# Reviewing a minibinder against a pathogenicity island protein

The binder covers a broad surface of its target, a pathogenicity island protein: two exposed strand edges, several aromatic patches, and a short hydrophobic helix bordered by acidic side chains. The 73-residue minibinder meets this surface with an N-terminal loop, two strands and two helices.

Target sequence: MKNIQSKLIDYIKDNAGTSFVEIEKVFDENGFDYKGQGAYTSLENSNIVFWYGWNKQAFDVVSELVNDGVIEMKQCESIIYMVDGKGLNFPILKSDNVDTYHWLPVTFAINKNEKE

Starting binder: NFHYQPKTARMVEANGSGPFGPDSVQDYARRSKVDPEDLAFMMKVRKNASNYSEEELDEYMREVLEIFKKAAQ

Backbone model:
């Protein structure tokens, strides 16, 4: 876990606005098996889906860095994902009070308070 | 202009229940098959995505999709 997290942090430092698709490429380049059937959703509303198709260990890589304040996750335009070559087939989130699955595209950047 | 601040998230095991499955991910194409001029355009759009109007974003999304369709032929 620590080795892959170091590689991911290095990538995000050089590529602010990193998508989940770009993280998959980092995982592939480092032989990290990310594929699974897990979804990454908002703690506030599980109908708000950030990403799908990873195993638990892969999401733990990202969630630990977010929870520790190393990286931050921010809403982005869905065109970023189209350019990166993948997206989710759920409606784009337009309201935070939804009762069906919606996709909120996000990108990652180094958290300013943790940047050295 | 809707804005949501993702604070914390959780992993949920989908196991093919409900709407989650292989069809939940849309795969548009591989960047490696896009010619250099089209790739440069897509990267410029990506870099500036937050600065475009809604109308510009709609237009650029159609253009990116056409680039990937061309690359897939």
């Amino acid at each position: 876990m620590k080795n892959i997290q170091s590689k991911l942090i290095d990538y995000i430092k050089d590529n602010a606005g990193t998508s989940f698709v770009e993280i998959e490429k980092v995982f592939d380049e480092n032989g990290f098996d990310y594929k699974g059937q897990g979804a990454y959703t908002s703690l506030e509303n599980s109908n708000i889906v950030f990403w799908y198709g990873w195993n638990k260990q892969a999401f733990d890589v990202v969630s630990e860095l977010v929870n520790d304040g190393v990286i931050e996750m921010k809403q982005c335009e869905s065109i970023i994902y189209m350019v990166d070559g993948k997206g989710l087939n759920f409606p784009i989130l337009k309201s935070d009070n939804v009762d069906t699955y919606h996709w909120l595209p996000v990108t990652f950047a180094i958290n300013k308070n943790e940047k050295e | 202009n809707f804005h949501y601040q993702p604070k914390t998230a959780r992993m949920v095991e989908a196991n093919g229940s409900g709407p989650f499955g292989p069809d939940s991910v849309q795969d548009y194409a591989r960047r490696s098959k896009v010619d250099p001029e089209d790739l440069a355009f897509m990267m410029k759009v990506r870099k500036n995505a937050s600065n475009y109007s809604e109308e510009e974003l709609d237009e650029y999304m159609r253009e990116v999709l056409e680039i990937f369709k061309k690359a897939a032929q």

Every structure here is computed, and every effect comes from comparing predicted interfaces, with nothing measured. Each mutant is built on the baseline, the best design up to that point, and compared with it. All substitutions are in the binder.

## 1. R10D and R46F

The predicted affinity of the R10D/R46F mutant comes out far behind the baseline. Originally, R10 pairs its backbone with target T41, while R46 forms salt bridges with target E22 and D84 and hydrogen-bonds to the G17 backbone. Phenylalanine can make none of those polar contacts, a plausible cost. However, the mutant cannot be placed reliably on the target, and the two effects are inseparable.

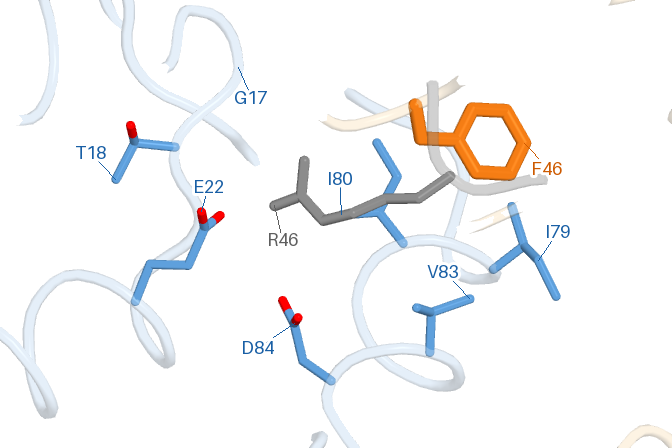
R46F near target G17, E22 and D84, with the old side chain gray, the new one orange and target residues blue. Each close-up shows one of several predicted models, with close polar atoms joined by dashes; only those that persist from model to model count as bonds in the text.

## 2. Y4S and V64Y

With Y4S and V64Y, predicted binding is much worse. Y4 hydrogen-bonds to target S42 and E44 and nestles among I48, F50, L93 and L104, whereas serine holds no lasting contact. Y64 keeps valine's contacts with target M82 and V83 and adds I79. The binder shifts, and its F2 loses several contacts. Removing the ring at position 4 is the likelier cause, though extra bulk at 64 may contribute.

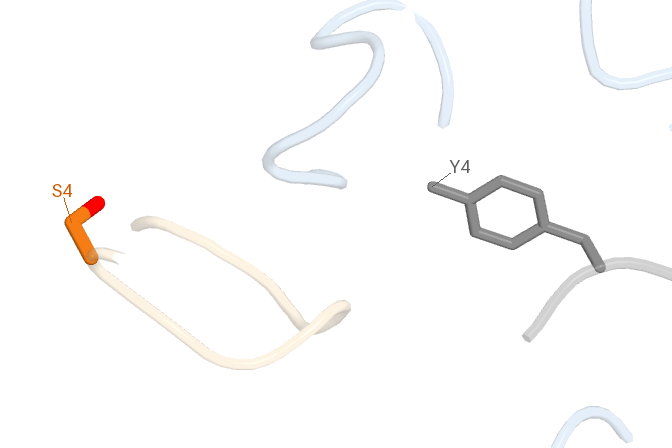
Y4S, with the old binder laid onto the new pose and no target residue near enough to draw.

## 3. F2Y and V25T

Introduced together, F2Y and V25T leave the predicted affinity about the same. Either ring at position 2 lies along target L93 through D96, so the hydroxyl seems to add little. T25 keeps valine's contact with target K86 and gains a backbone hydrogen bond to N89, without evident benefit. Neither substitution is kept.

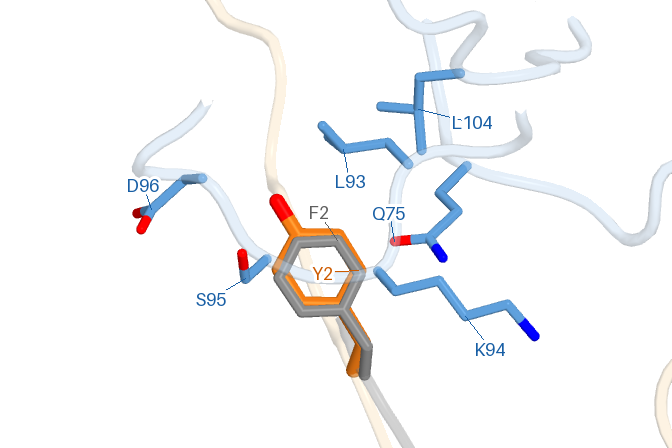
F2Y beside target Q75, L93, K94, S95 and D96.

## 4. Y4Q and R46Y

The binder bearing Y4Q and R46Y is predicted to underperform the baseline by a wide margin. Its placement is too uncertain to assign new contacts. Glutamine lacks the ring that Y4 sets against hydrophobic target residues, and tyrosine lacks the charge that R46 offers target E22 and D84. Either loss could be responsible.

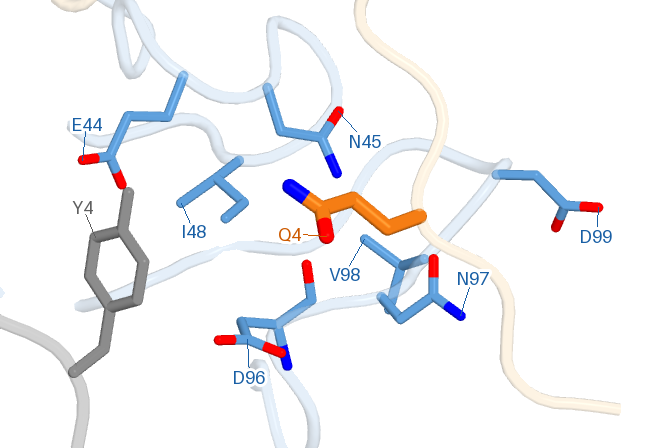
Y4Q, laid onto the earlier design's pose, near target E44, I48 and D96.

## 5. M11W and P19G

Set against the baseline, the modelled affinity of M11W with P19G comes out even. W11 retains methionine's contacts with target G38, K56 and F59 and also reaches N55. G19 only grazes target F90 and Y101, where proline rests. A gain may offset a loss, or neither position may matter much. The baseline stands.

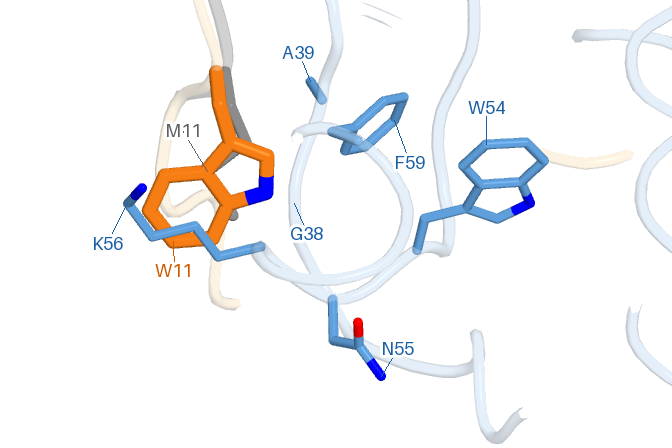
M11W among target G38, N55, K56 and F59.

## 6. N15H and V25R

The computed binding verdict for N15H with V25R is steady, and neither is kept. H15 loses asparagine's faint contact with target Q37. Where valine leans on target K86, R25 forms a salt bridge with target E24, meets W51 and Y52, and hydrogen-bonds to the Y52 backbone. These gains may be cancelled by repulsion from the positive K86 and by binder P19 leaving target F90.

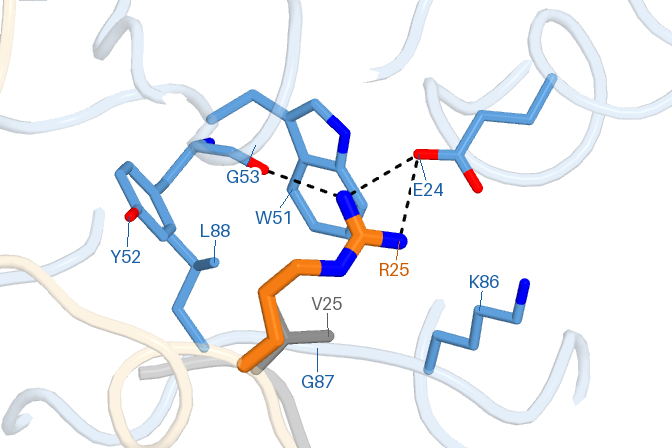
V25R near target E24, W51, Y52 and K86.

## 7. R10P

On its own, R10P conserves the predicted affinity. Proline has no amide hydrogen to donate, and the backbone bond to target T41 disappears, as do binder T8's contacts with target L43. The contacts do not explain why this costs so little. The baseline keeps arginine.

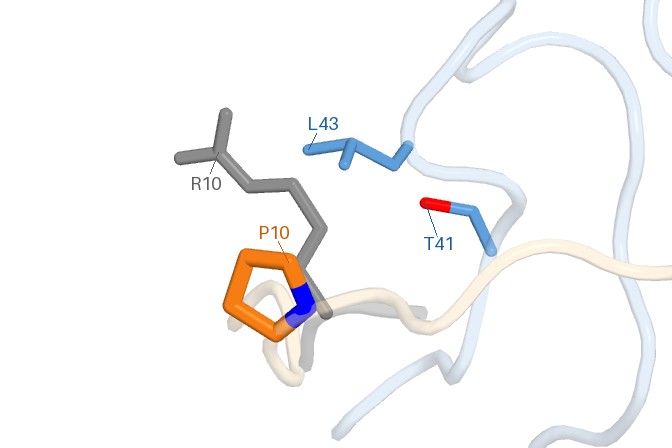
R10P beside target T41 and L43.

## 8. E13D and Q26I

The binder bearing E13D and Q26I is predicted to outperform the baseline, and both substitutions carry forward. Position 13 only brushes target Q37 with either side chain. I26 preserves glutamine's backbone pairing with target G87 and adds packing against N89. Beta-branched isoleucine suits a strand and may steady that pairing, although its effect is not isolated from E13D.

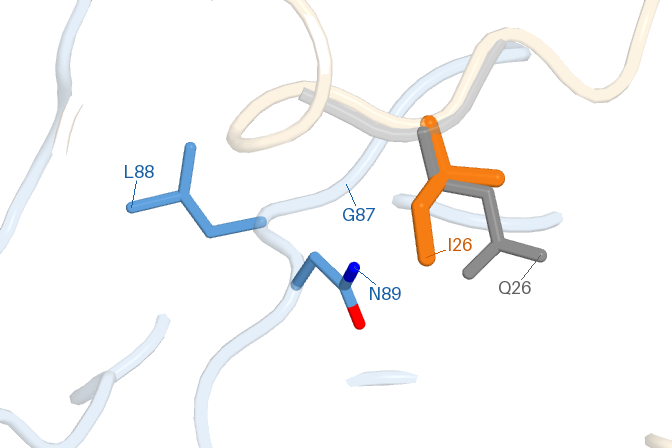
Q26I alongside target G87, L88 and N89.

## 9. A29G

The predicted affinity of the A29G mutant comes out ahead, making it the new baseline. Both residues pair their backbone with target G85. With glycine, binder R31 gains a salt bridge to target E22 and contact with V83, and binder F68 reaches target G85, while binder R46 loses some packing against target D84. Glycine's backbone freedom probably lets the loop settle more favorably.

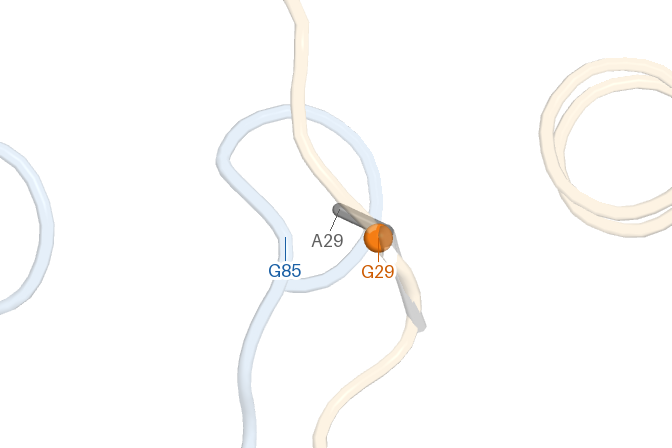
A29G next to target G85.

## 10. M11R and F68Y

Predicted binding holds steady with M11R and F68Y. R11 gives up methionine's contact with target F59 and merely skims A39 and Y40. Y68 stays against target V83 and G85, adding a hydrogen bond to the V83 backbone. The changes may be individually mild or may compensate for each other. Neither is kept.

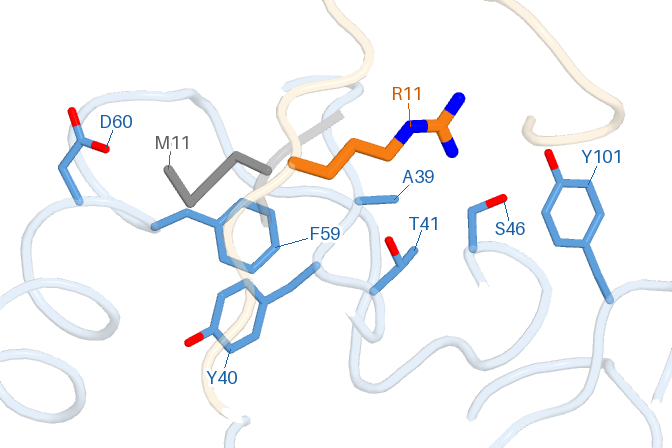
M11R near target A39, Y40 and F59.

## 11. F20V and R46N

Introduced into the binder, F20V and R46N severely compromise the predicted affinity. V20 still meets target Y52, F90 and Y101 but falls short of A39 and V49. N46 touches only target V83, losing both of arginine's salt bridges and its bond to G17. Binder G29 and R31 also release target G85 and E22, respectively. Lost hydrophobic coverage and lost charge pairing could both contribute.

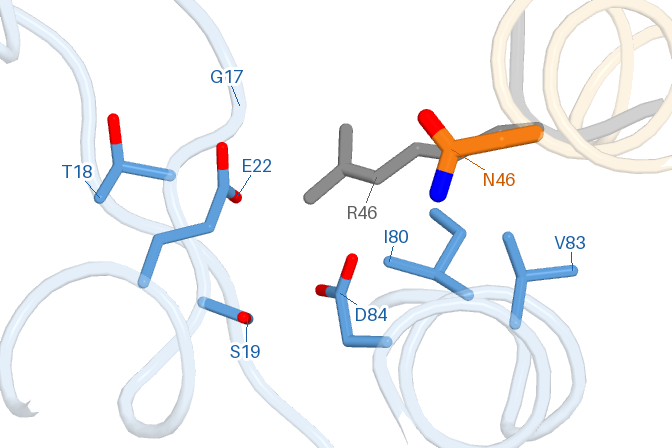
R46N with target G17, E22, V83 and D84.

## 12. T8G and N15S

The binder bearing T8G and N15S outperforms the baseline in the prediction and replaces it. G8 keeps the backbone bond to target L43 but sheds threonine's packing there, and S15 touches target Q37 as asparagine does. Binder Q5 gains a hydrogen bond to the target M73 backbone, and binder K7 now meets target E44. A more flexible loop may allow these contacts, but neither substitution can be credited alone.

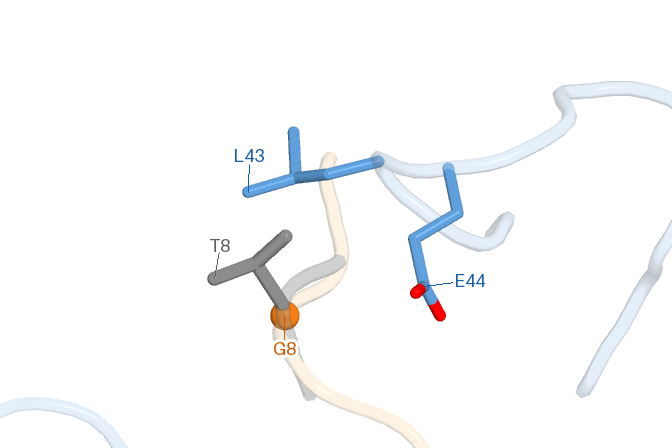
T8G beside target L43 and E44.

## 13. H3K

The computed affinity of the H3K mutant is level with the baseline, which keeps histidine. Both side chains make only glancing contact with target Q75, suggesting that this position contributes little. A new contact between binder I26 and target L88 brings no evident advantage.

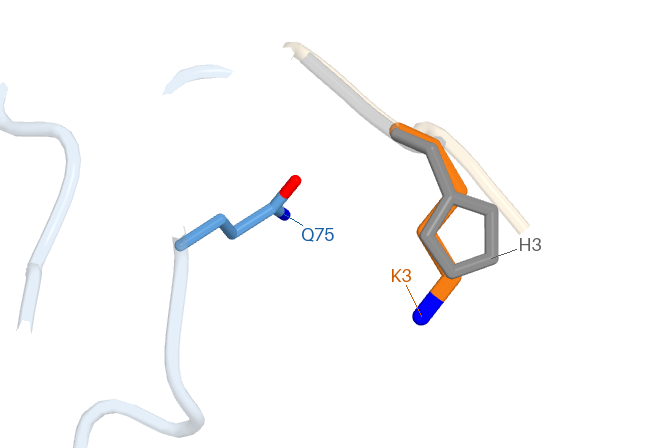
H3K near target Q75.

## 14. L65P and F68K

With L65P and F68K, modelled binding worsens sharply. L65 covers target M82, and F68 covers target V83 and G85. Neither replacement stays in contact, and binder V64 also loses target V83. Proline probably distorts the binder's second helix, while charged lysine seems a poor match for this hydrophobic patch.

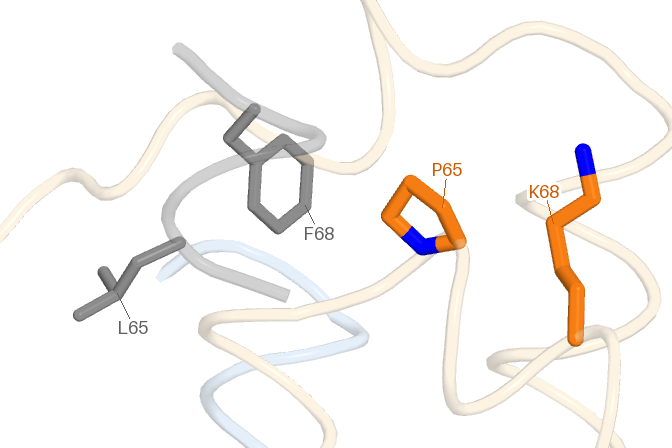
F68K and L65P, with the old binder laid onto the new pose and no target residue within drawing range.

## 15. Y28S and L57W

Together, Y28S and L57W give a greatly reduced predicted affinity. S28 still hydrogen-bonds to target G85 but loses tyrosine's packing against M82 and K86. Binder G29 and R31 again lose their bonds to target G85 and E22. W57 keeps leucine's contact with target I79 and adds E77. The ring at 28 may brace its loop, though a penalty from the bulky tryptophan cannot be excluded.

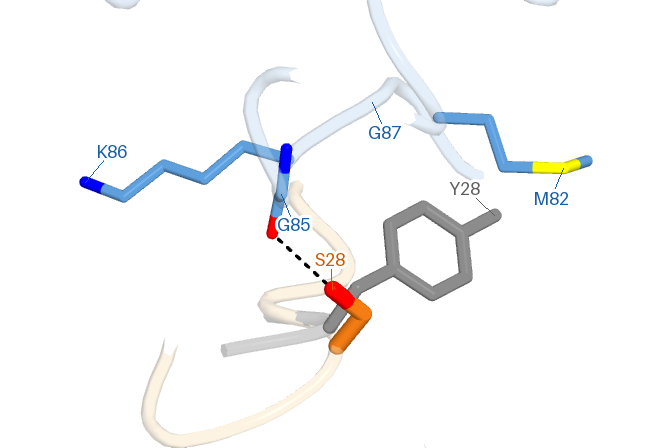
Y28S near target M82, G85 and K86.

## 16. R46V and S50M

The binder bearing R46V and S50M is predicted to fall far below the baseline. V46 retains contact with target I80 and V83 but loses the polar bonds to G17, E22 and D84. M50 loses serine's slight touch on target E77, and binder G29, R31 and A49 also shed contacts. All four mutants lacking R46 fare much worse, which suggests that its charge and reach matter, though each carries a second substitution.

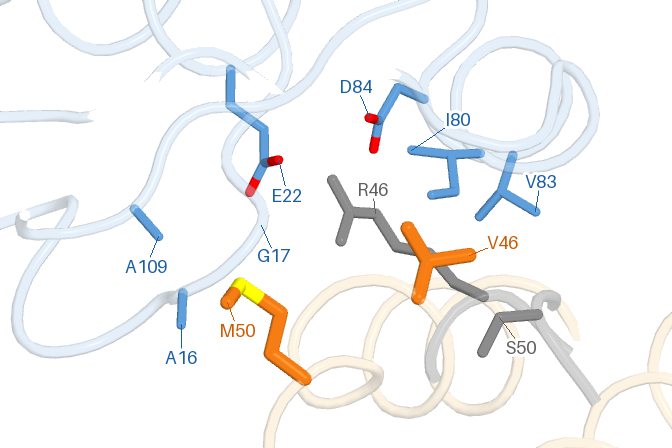
R46V and S50M with target G17, E22, I80, V83 and D84.

## The best design

Mutant 12 ranks highest, with predicted binding far better than that of the starting binder. It carries T8G, E13D, N15S, Q26I and A29G.

Final binder: NFHYQPKGARMVDASGSGPFGPDSVIDYGRRSKVDPEDLAFMMKVRKNASNYSEEELDEYMREVLEIFKKAAQ

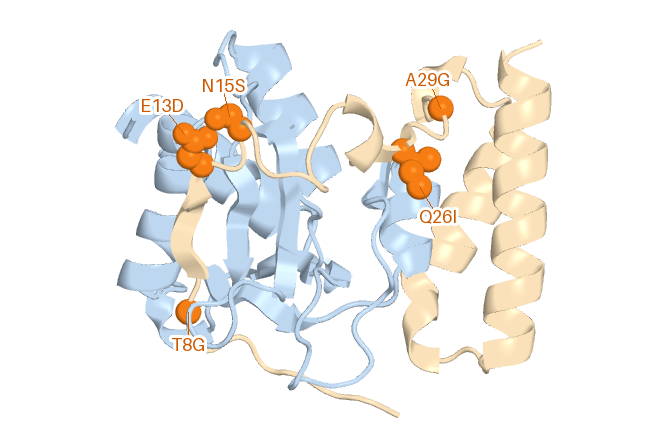
The final complex, with the target pale blue, the binder pale orange and side chains that differ from the start as orange spheres.

## What this target wants from a binder

The predictions favor backbone pairing along both target edges, Q37 to L43 and G85 to N89. On the binder, they favor glycine at 29, the only gain traced to a single substitution. Isoleucine at 26 is favored together with aspartate at 13, and glycine at 8 together with serine at 15.

The interface appears to rest on aromatic side chains at binder positions 4, 20 and 28, and on arginines at 31 and 46 facing target E22 and D84. It also draws on a hydrophobic helix face, binder M61, V64, L65 and F68, over target I79, M82 and V83. Binder positions 2 and 68 accept phenylalanine or tyrosine, while 3, 10, 11, 19 and 25 tolerate the substitutions tried without a net gain.

The large predicted losses all come from paired substitutions, so blame at any one position is an inference. They argue against shrinking the binder's aromatic anchors, replacing R46 with a neutral residue, and putting proline or charge into the contact face of its second helix.